# Tuning a minibinder against a Hymenobacteraceae acyltransferase

The target is an acyltransferase from Hymenobacteraceae: MKIIEPATTEQFEQYYRLRYQALREPWGQPEGSERLDDDASAIHAMLMNDAGEAVGVCRLHLNTLQEGQLRLMGIRKDQQGKQLGNKLIRYLEERARALGAERMTLEARDYAVNFYRRNGYEVVEKTYLLFGSIQHYRMAKQL

The starting minibinder is: GLVEDIMERAFDDGERKGDKRLLRAIIATLKKLLNDPKFVKYISEEDYKPLISIYVQSHKLAAQ

In silico complex, binder last:
Amino acid sequence: MKIIEPATTEQFEQYYRLRYQALREPWGQPEGSERLDDDASAIHAMLMNDAGEAVGVCRLHLNTLQEGQLRLMGIRKDQQGKQLGNKLIRYLEERARALGAERMTLEARDYAVNFYRRNGYEVVEKTYLLFGSIQHYRMAKQL
Amino acid sequence: GLVEDIMERAFDDGERKGDKRLLRAIIATLKKLLNDPKFVKYISEEDYKPLISIYVQSHKLAAQ
């Protein structure tokens, strides 16, 4: 498996399709909801299998020069439970270090908190319920 | 505006130094400004976010 940053139209189509399927479609969100206004300012990482298919996605942006933020981690359904998210986290943490960031933050859904703990993140704040059902936690790690 | 002024200075430097030198000049200038508390205190969020974006994009292009 190999991580790329999407650059071609076809690569971005795979990237956004997986983001939609993993993070929007299961909650009935419309097509197009997978795109964020600030995606142009983010670094996008896509985990590719040996057949050239996208199996994981995540993005990094900077809140400040010192603080990066991970968002929109998604793993293809048939590849979940295989610790593939670790690869995306490590890749984007290194990208953040290269940009000069000193810490990383994220908003984890309740069921993902232990996954991020295994990657060195700690809960710093219980935030709020999204859609009345999905509890979120702000987590952070020094880089 | 401020973003346009920063781009004009970096563009002028780039014409004399080549493409990679332009990107490095943009990076260095933005790093200096965005780490200066006096500068950051007086700019709006509408100006701050695009400057972060230019910083990240310049790093991406310089690494190619």
């Amino acid at each position: 498996m190999k991580i790329i940053e999407p650059a071609t139209t076809e690569q971005f189509e795979q990237y956004y399709r997986l983001r939609y399927q993993a993070l929007r479609e299961p909650w009935g969100q419309p097509e197009g909801s997978e795109r964020l206004d600030d995606d142009a300012s983010a670094i996008h990482a896509m985990l590719m299998n040996d057949a050239g298919e996208a199996v994981g996605v995540c993005r990094l942006h900077l809140n400040t020069l010192q603080e990066g933020q991970l968002r929109l981690m998604g793993i293809r359904k048939d590849q979940q439970g295989k610790q593939l998210g670790n690869k995306l986290i490590r890749y984007l943490e290194e990208r953040a270090r290269a940009l000069g960031a000193e810490r990383m933050t994220l908003e984890a859904r309740d069921y993902a908190v232990n996954f991020y703990r295994r990657n060195g993140y700690e809960v710093v704040e219980k935030t709020y319920l999204l859609f009345g059902s999905i509890q979120h936690y702000r987590m952070a790690k020094q880089l | 505006g401020l973003v346009e002024d920063i781009m004009e200075r970096a563009f002028d430097d780039g014409e004399r130094k080549g493409d990679k030198r332009l990107l490095r000049a943009i990076i260095a200038t933005l790093k200096k400004l965005l780490n200066d508390p006096k500068f950051v205190k007086y700019i709006s969020e509408e100006d701050y976010k695009p400057l972060i974006s230019i910083y990240v994009q310049s790093h991406k292009l310089a690494a190619q």

All structures and binding effects described here are predicted by computation, and none has been measured in a laboratory.

## The target-facing side of helix 4

The starting design is the first reference, the best design so far against which a candidate is judged. Candidate 1 makes the edits Y48→F + Q57→N in the binder's helix 4. Y48 rests against target T64, and Q57 hydrogen-bonds to the backbone of target A40. In predicted binding, this variant falls far below the reference, and it cannot be placed on the target with confidence. One edit removes a hydroxyl and the other shortens an amide side chain, but this candidate alone cannot separate their effects.

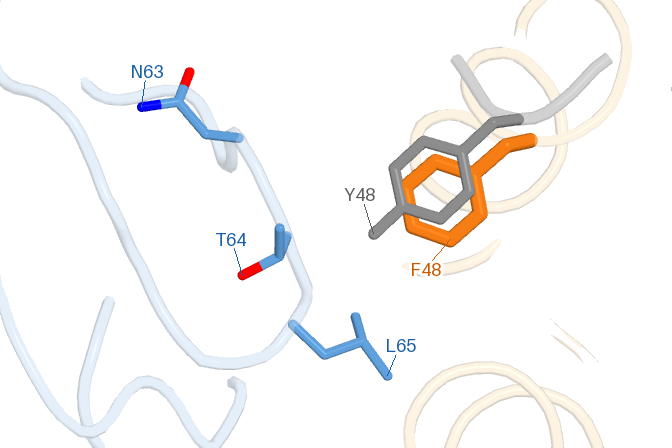
Y48→F near target N63, T64 and L65, with the old side chain in gray, the new one in orange and target residues in blue. Each close-up shows one of several predicted models, with close polar atoms joined by dashes; the discussion ignores those that don't recur across predictions.

Candidate 2 combines Y55→I + V56→F. Y55 lies against target L62, L65 and L99 and hydrogen-bonds to the L99 backbone, while V56 contacts target I43 and L62. The prediction flags a large affinity loss, with no reliable bound arrangement. Both replacements are hydrophobic, which suggests that this nonpolar patch also demands a particular shape or the tyrosine's hydrogen bond.

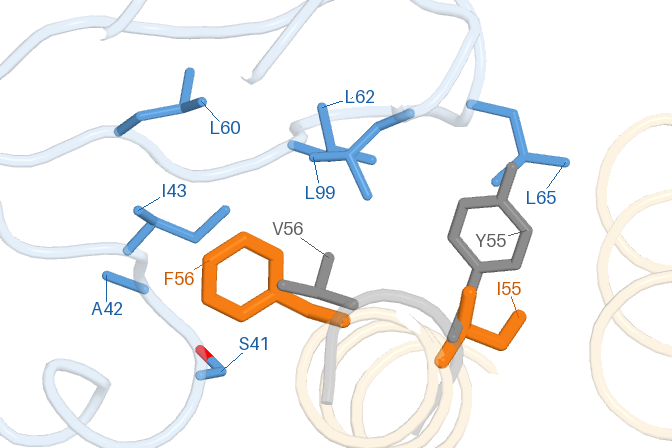
Y55→I + V56→F laid onto the reference pose, with target S41, A42, I43, L60, L62, L65 and L99.

Candidate 3 takes Q57→N alone, shortening the residue that bonds to the backbone of target A40. Introducing it leaves predicted affinity about unchanged, and the reference stays. N57 only brushes target A40 and S41, so that bond seems dispensable here. Suspicion for candidate 1 therefore shifts to Y48→F, either by itself or in combination.

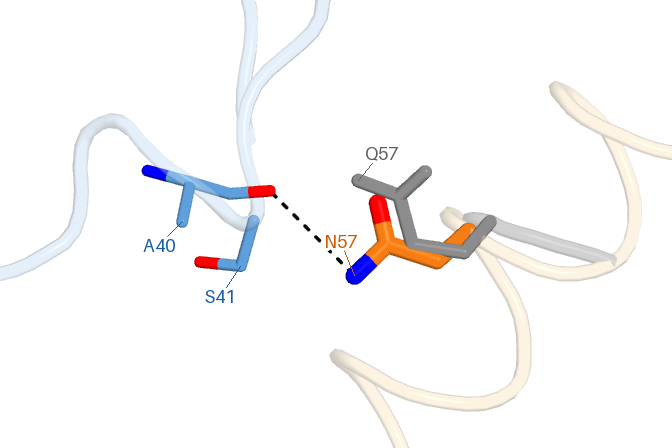
Q57→N beside target A40 and S41.

Candidate 4, Y55→V, replaces the ring that spans target L62, L65 and L99. Its modelled binding underperforms the reference by a wide margin, and no dependable pose emerges. Valine probably cannot reach across these leucines, and it has no hydroxyl to offer the L99 backbone.

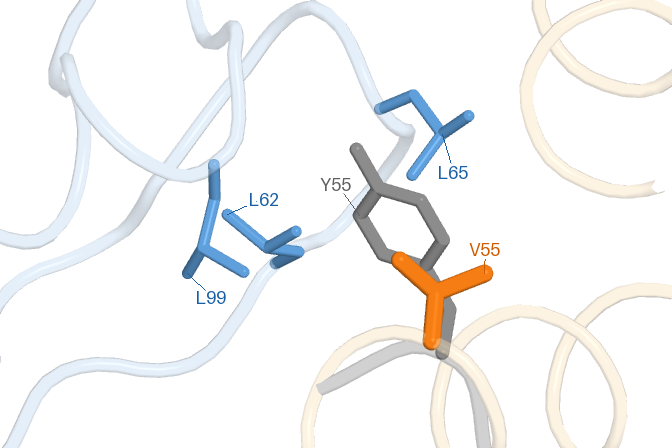
Y55→V with target L62, L65 and L99.

## In and around the leucine patch

Candidate 5 makes K31→W in helix 2, where the lysine only grazes target L65. A large loss of affinity is predicted, and the binder's placement becomes uncertain. So faint an original contact does not explain the loss, though there may be too little room for a rigid indole where a flexible lysine can bend away.

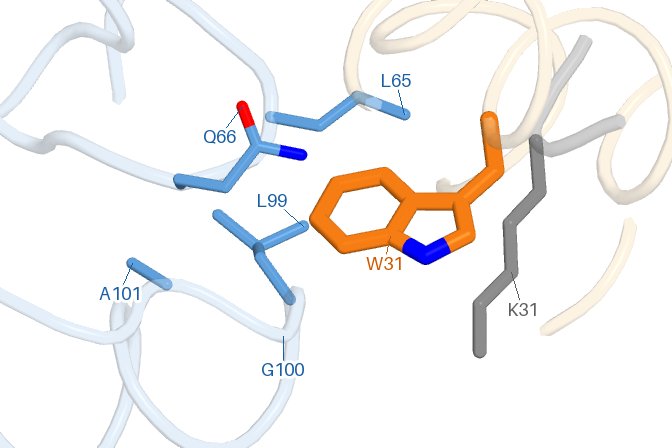
K31→W laid onto the reference pose, with target L65, Q66, L99, G100 and A101.

Candidate 6, V56→R, changes the valine nestled against target I43 and L62. The edit sharply decreases computed affinity and leaves no trustworthy pose. A likely reason is that arginine brings both length and charge into a small nonpolar space. Burying a charge means stripping away its water, which is costly without a partner to compensate.

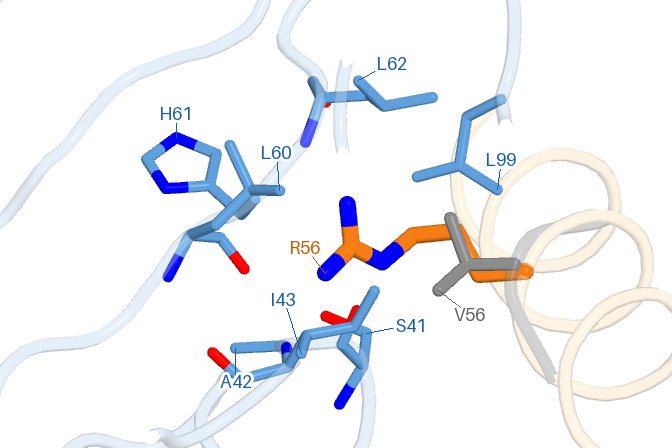
V56→R laid onto the reference pose, with target residues including I43, L62 and L99.

Candidate 7 is Y55→M, at the tyrosine that covers the target's leucines and bonds to its L99 backbone. This variant is predicted to bind less well than the reference. M55 keeps only the contact with target L65. Elsewhere, binder K31 and Y48 gain hydrogen bonds to the backbones of target A98 and L65, respectively, and binder N35 trades its bond to target Q66 for packing against L65. These additions apparently cannot make up for what is lost.

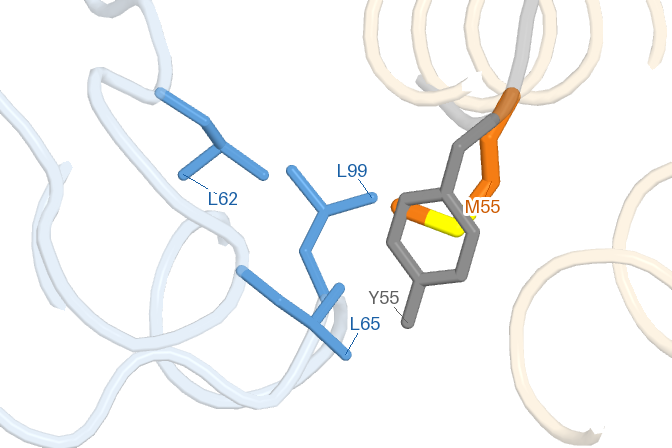
Y55→M with target L62, L65 and L99.

## Helix 1 and the polar rim

Candidate 8 makes E4→R in helix 1, at a residue with no lasting target contact. The prediction flags an affinity gain, so this becomes the reference and R4 is carried forward. R4 makes no steady contact either, although binder S53 now hydrogen-bonds to target S41. Reversing the charge could alter long-range electrostatics or the binder's own fold, but the contacts do not establish a cause.

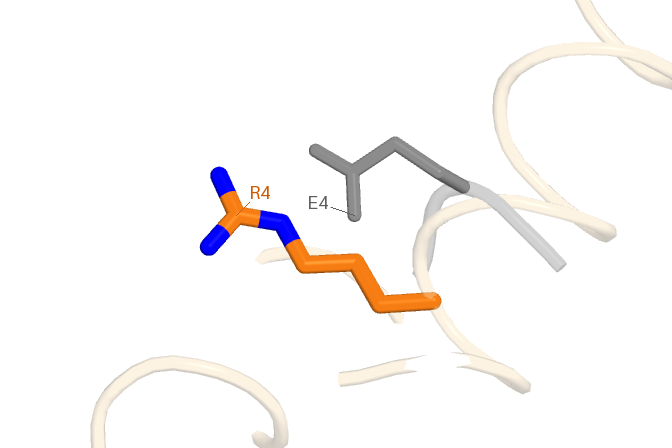
E4→R, with the old binder laid onto the new pose and no target residue close enough to draw.

Candidate 9, K49→R, alters a helix 4 lysine that has no stable partner on the target. Predicted affinity stays about the same, and the edit is not kept. R49 does reach the backbone of target N63 with a hydrogen bond. Such a bond may earn little because it replaces bonds that both partners already make with water.

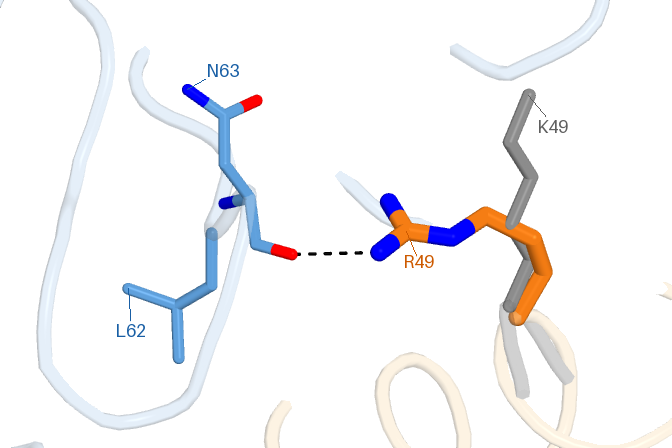
K49→R near target L62 and N63.

Candidate 10, S53→G, removes the side chain that hydrogen-bonds to target S41. Its predicted binding outperforms the reference, and G53 joins R4 in the new reference. G53 makes only glancing contact with S41, while binder Q57 picks up a bond to the backbone of target A40. Glycine usually destabilizes a helix, but here the missing side chain may let the target's loop settle more comfortably against the binder.

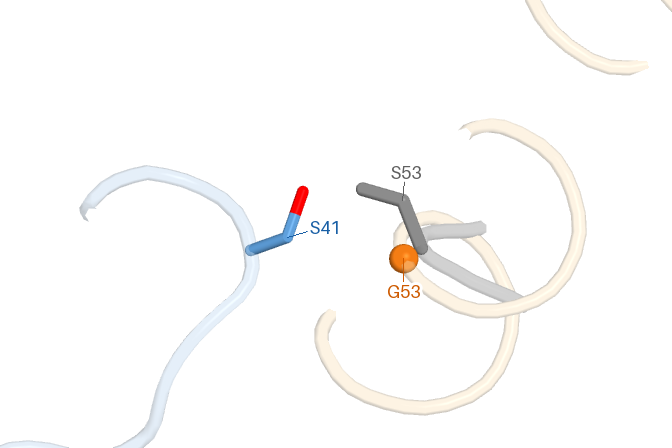
S53→G beside target S41.

## The hydrophobic center and the A40–A42 loop

Candidate 11, Y55→W, enlarges the ring that contacts target L62, L65 and L99 and bonds to the L99 backbone. The calculation points to an affinity loss. W55 retains L65, L99 and the backbone bond but gives up L62. Together with the valine and methionine results, this suggests that covering the whole patch matters more than bulk alone.

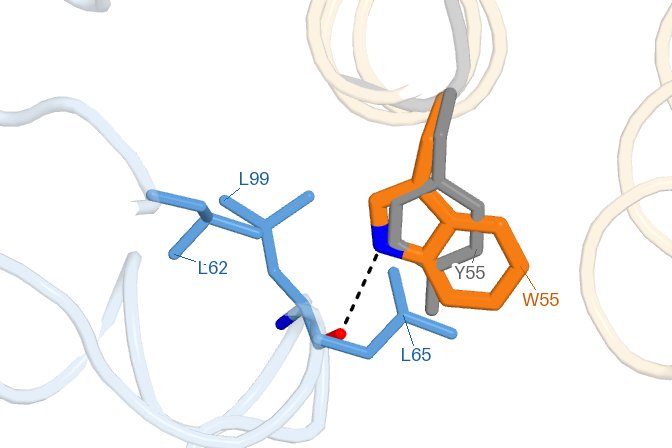
Y55→W with target L62, L65 and L99.

Candidate 12 is V56→K, at a valine that touches target I43, L62 and L99 in the current reference. Introducing lysine greatly lowers predicted affinity, and no convincing complex is found. This echoes arginine at the same position: a long, charged side chain seems poorly suited to these nonpolar neighbors.

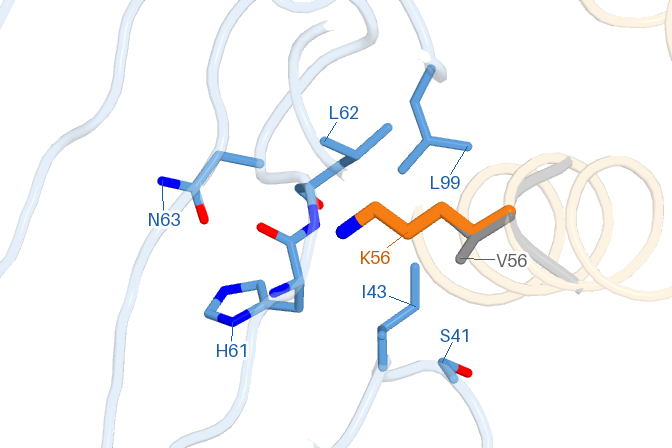
V56→K laid onto the reference pose, with target residues including I43, L62 and L99.

Candidate 13 makes Q57→D, where the glutamine now bonds to the backbones of target A40 and A42. The variant trails the reference in modelled binding. D57 merely skims A40, although binder K60 gains packing against target I43. Charged aspartate has no side-chain hydrogen to donate, so it is probably a poor partner for the loop's backbone carbonyls.

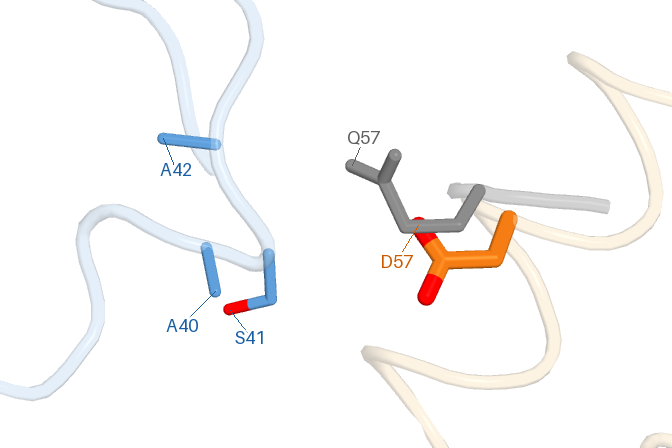
Q57→D beside target A40, S41 and A42.

Candidate 14 combines P50→A + Q57→N. P50 has no persistent target contact, while Q57 bonds to the backbones of target A40 and A42. A gain in affinity is predicted, and both edits enter the reference. A50 still makes no steady contact, N57 keeps the A40 bond, and binder K60 now bonds to the A42 backbone and lies against target I43.

Alanine may regularize helix 4, since proline lacks a backbone NH, and asparagine keeps the donor group that aspartate lacks. Neither edit can take sole credit, however. Q57→N is neutral in the starting design, but neither is tested alone in this background.

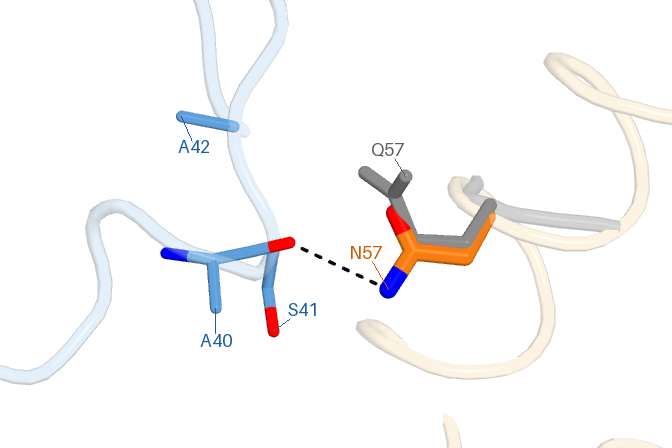
The Q57→N edit of candidate 14, with target A40, S41 and A42.

Candidate 15, K60→F, replaces the lysine that engages target I43 and the A42 backbone. The edit decreases expected affinity. F60 has only marginal contact with target E5 and R95, and binder N57 loses its bond to target A40. Lysine seems to do two jobs here, packing with its carbon chain and donating a hydrogen bond from its tip, and phenylalanine takes over neither.

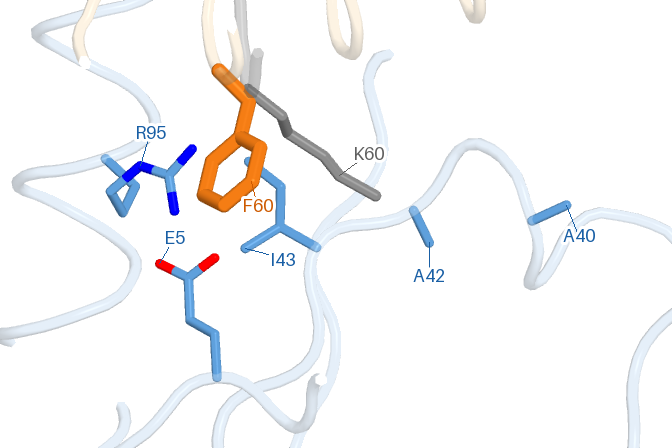
K60→F with target E5, A40, A42, I43 and R95.

## Helix 2 and the L65–Q66 loop

Candidate 16 makes L34→F at a leucine that leans on target L65. Its computed binding falls short of the reference. F34 still meets L65, but the neighboring binder residue N35 loses its hydrogen bond to target Q66. The larger ring may shift the local fit enough to break that bond.

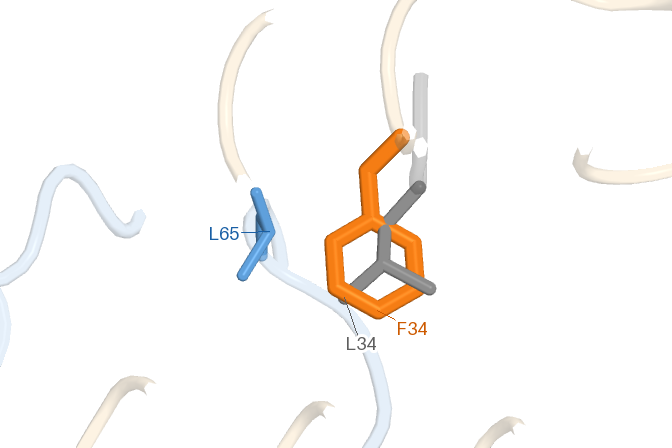
L34→F beside target L65.

Candidate 17, N35→I, removes the amide that bonds to target Q66. The prediction flags a loss of affinity. I35 sits only loosely by target L65 and Q66, and its side chain cannot hydrogen-bond. The same bond disappears in candidates 7 and 16, which supports the inference that it helps hold helix 2 to this loop.

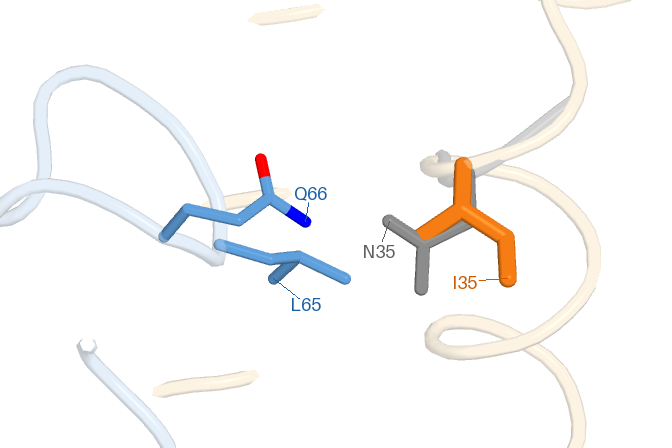
N35→I with target L65 and Q66.

Candidate 18 is K31→V, at the lysine that lightly touches target L65. Introducing valine leaves modelled affinity essentially unchanged, so the reference stands. V31 touches L65 just as lightly, and binder Y48 gains packing against target T64. Position 31 evidently does not need its charge, which makes size the likelier problem with tryptophan.

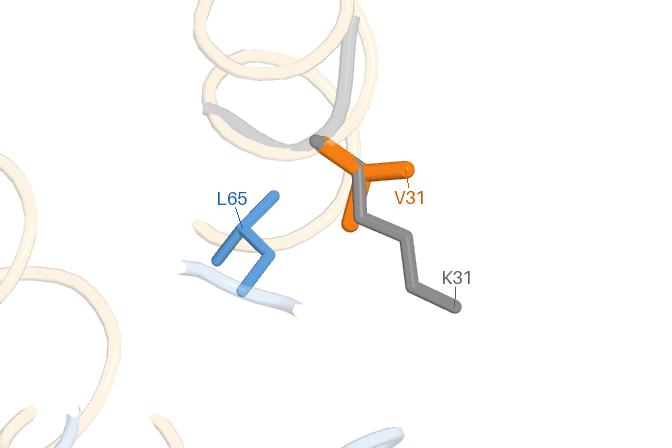
K31→V beside target L65.

## The whole interface

The best design overall is candidate 14, which carries E4→R + P50→A + S53→G + Q57→N and is predicted to bind far better than the start, with a confidently modelled interface.

Its sequence is: GLVRDIMERAFDDGERKGDKRLLRAIIATLKKLLNDPKFVKYISEEDYKALIGIYVNSHKLAAQ

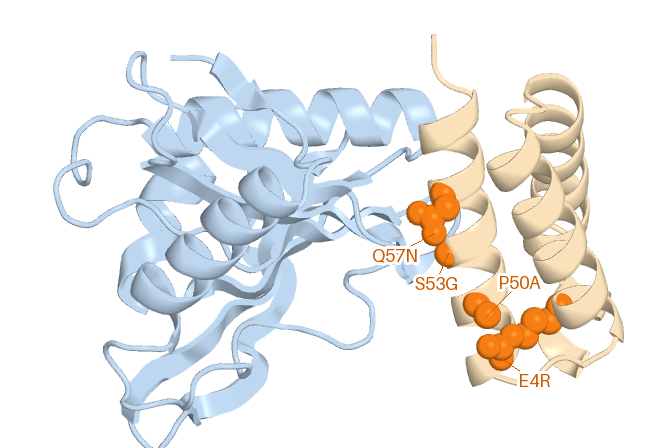
The final complex, with the target in pale blue, the binder in pale orange and the side chains that differ from the start as orange spheres.

The predictions favor a closely fitted hydrophobic center on binder helix 4. Tyrosine at 55 spans target L62, L65 and L99 and bonds to the L99 backbone, and valine, methionine and tryptophan all do worse. Position 56 suits a compact nonpolar residue against target I43 and L62. Binder I52, against target L62, T64 and L65, and binder H59, against target L99, complete this surface, though neither is varied.

Around that center, they favor side chains that can hydrogen-bond to the target's loops: an amide at 57 for the A40 backbone, lysine at 60 for the A42 backbone, and asparagine at 35 for Q66, with leucine at 34 resting on target L65. Glycine at 53 and arginine at 4 help without firm contacts of their own, while alanine at 50 is supported only together with N57.

The predictions argue against long, charged residues at 56, aspartate at 57, isoleucine at 35 and bulky aromatics at 31, 34 or 60. On less direct evidence, they also favor keeping tyrosine at 48.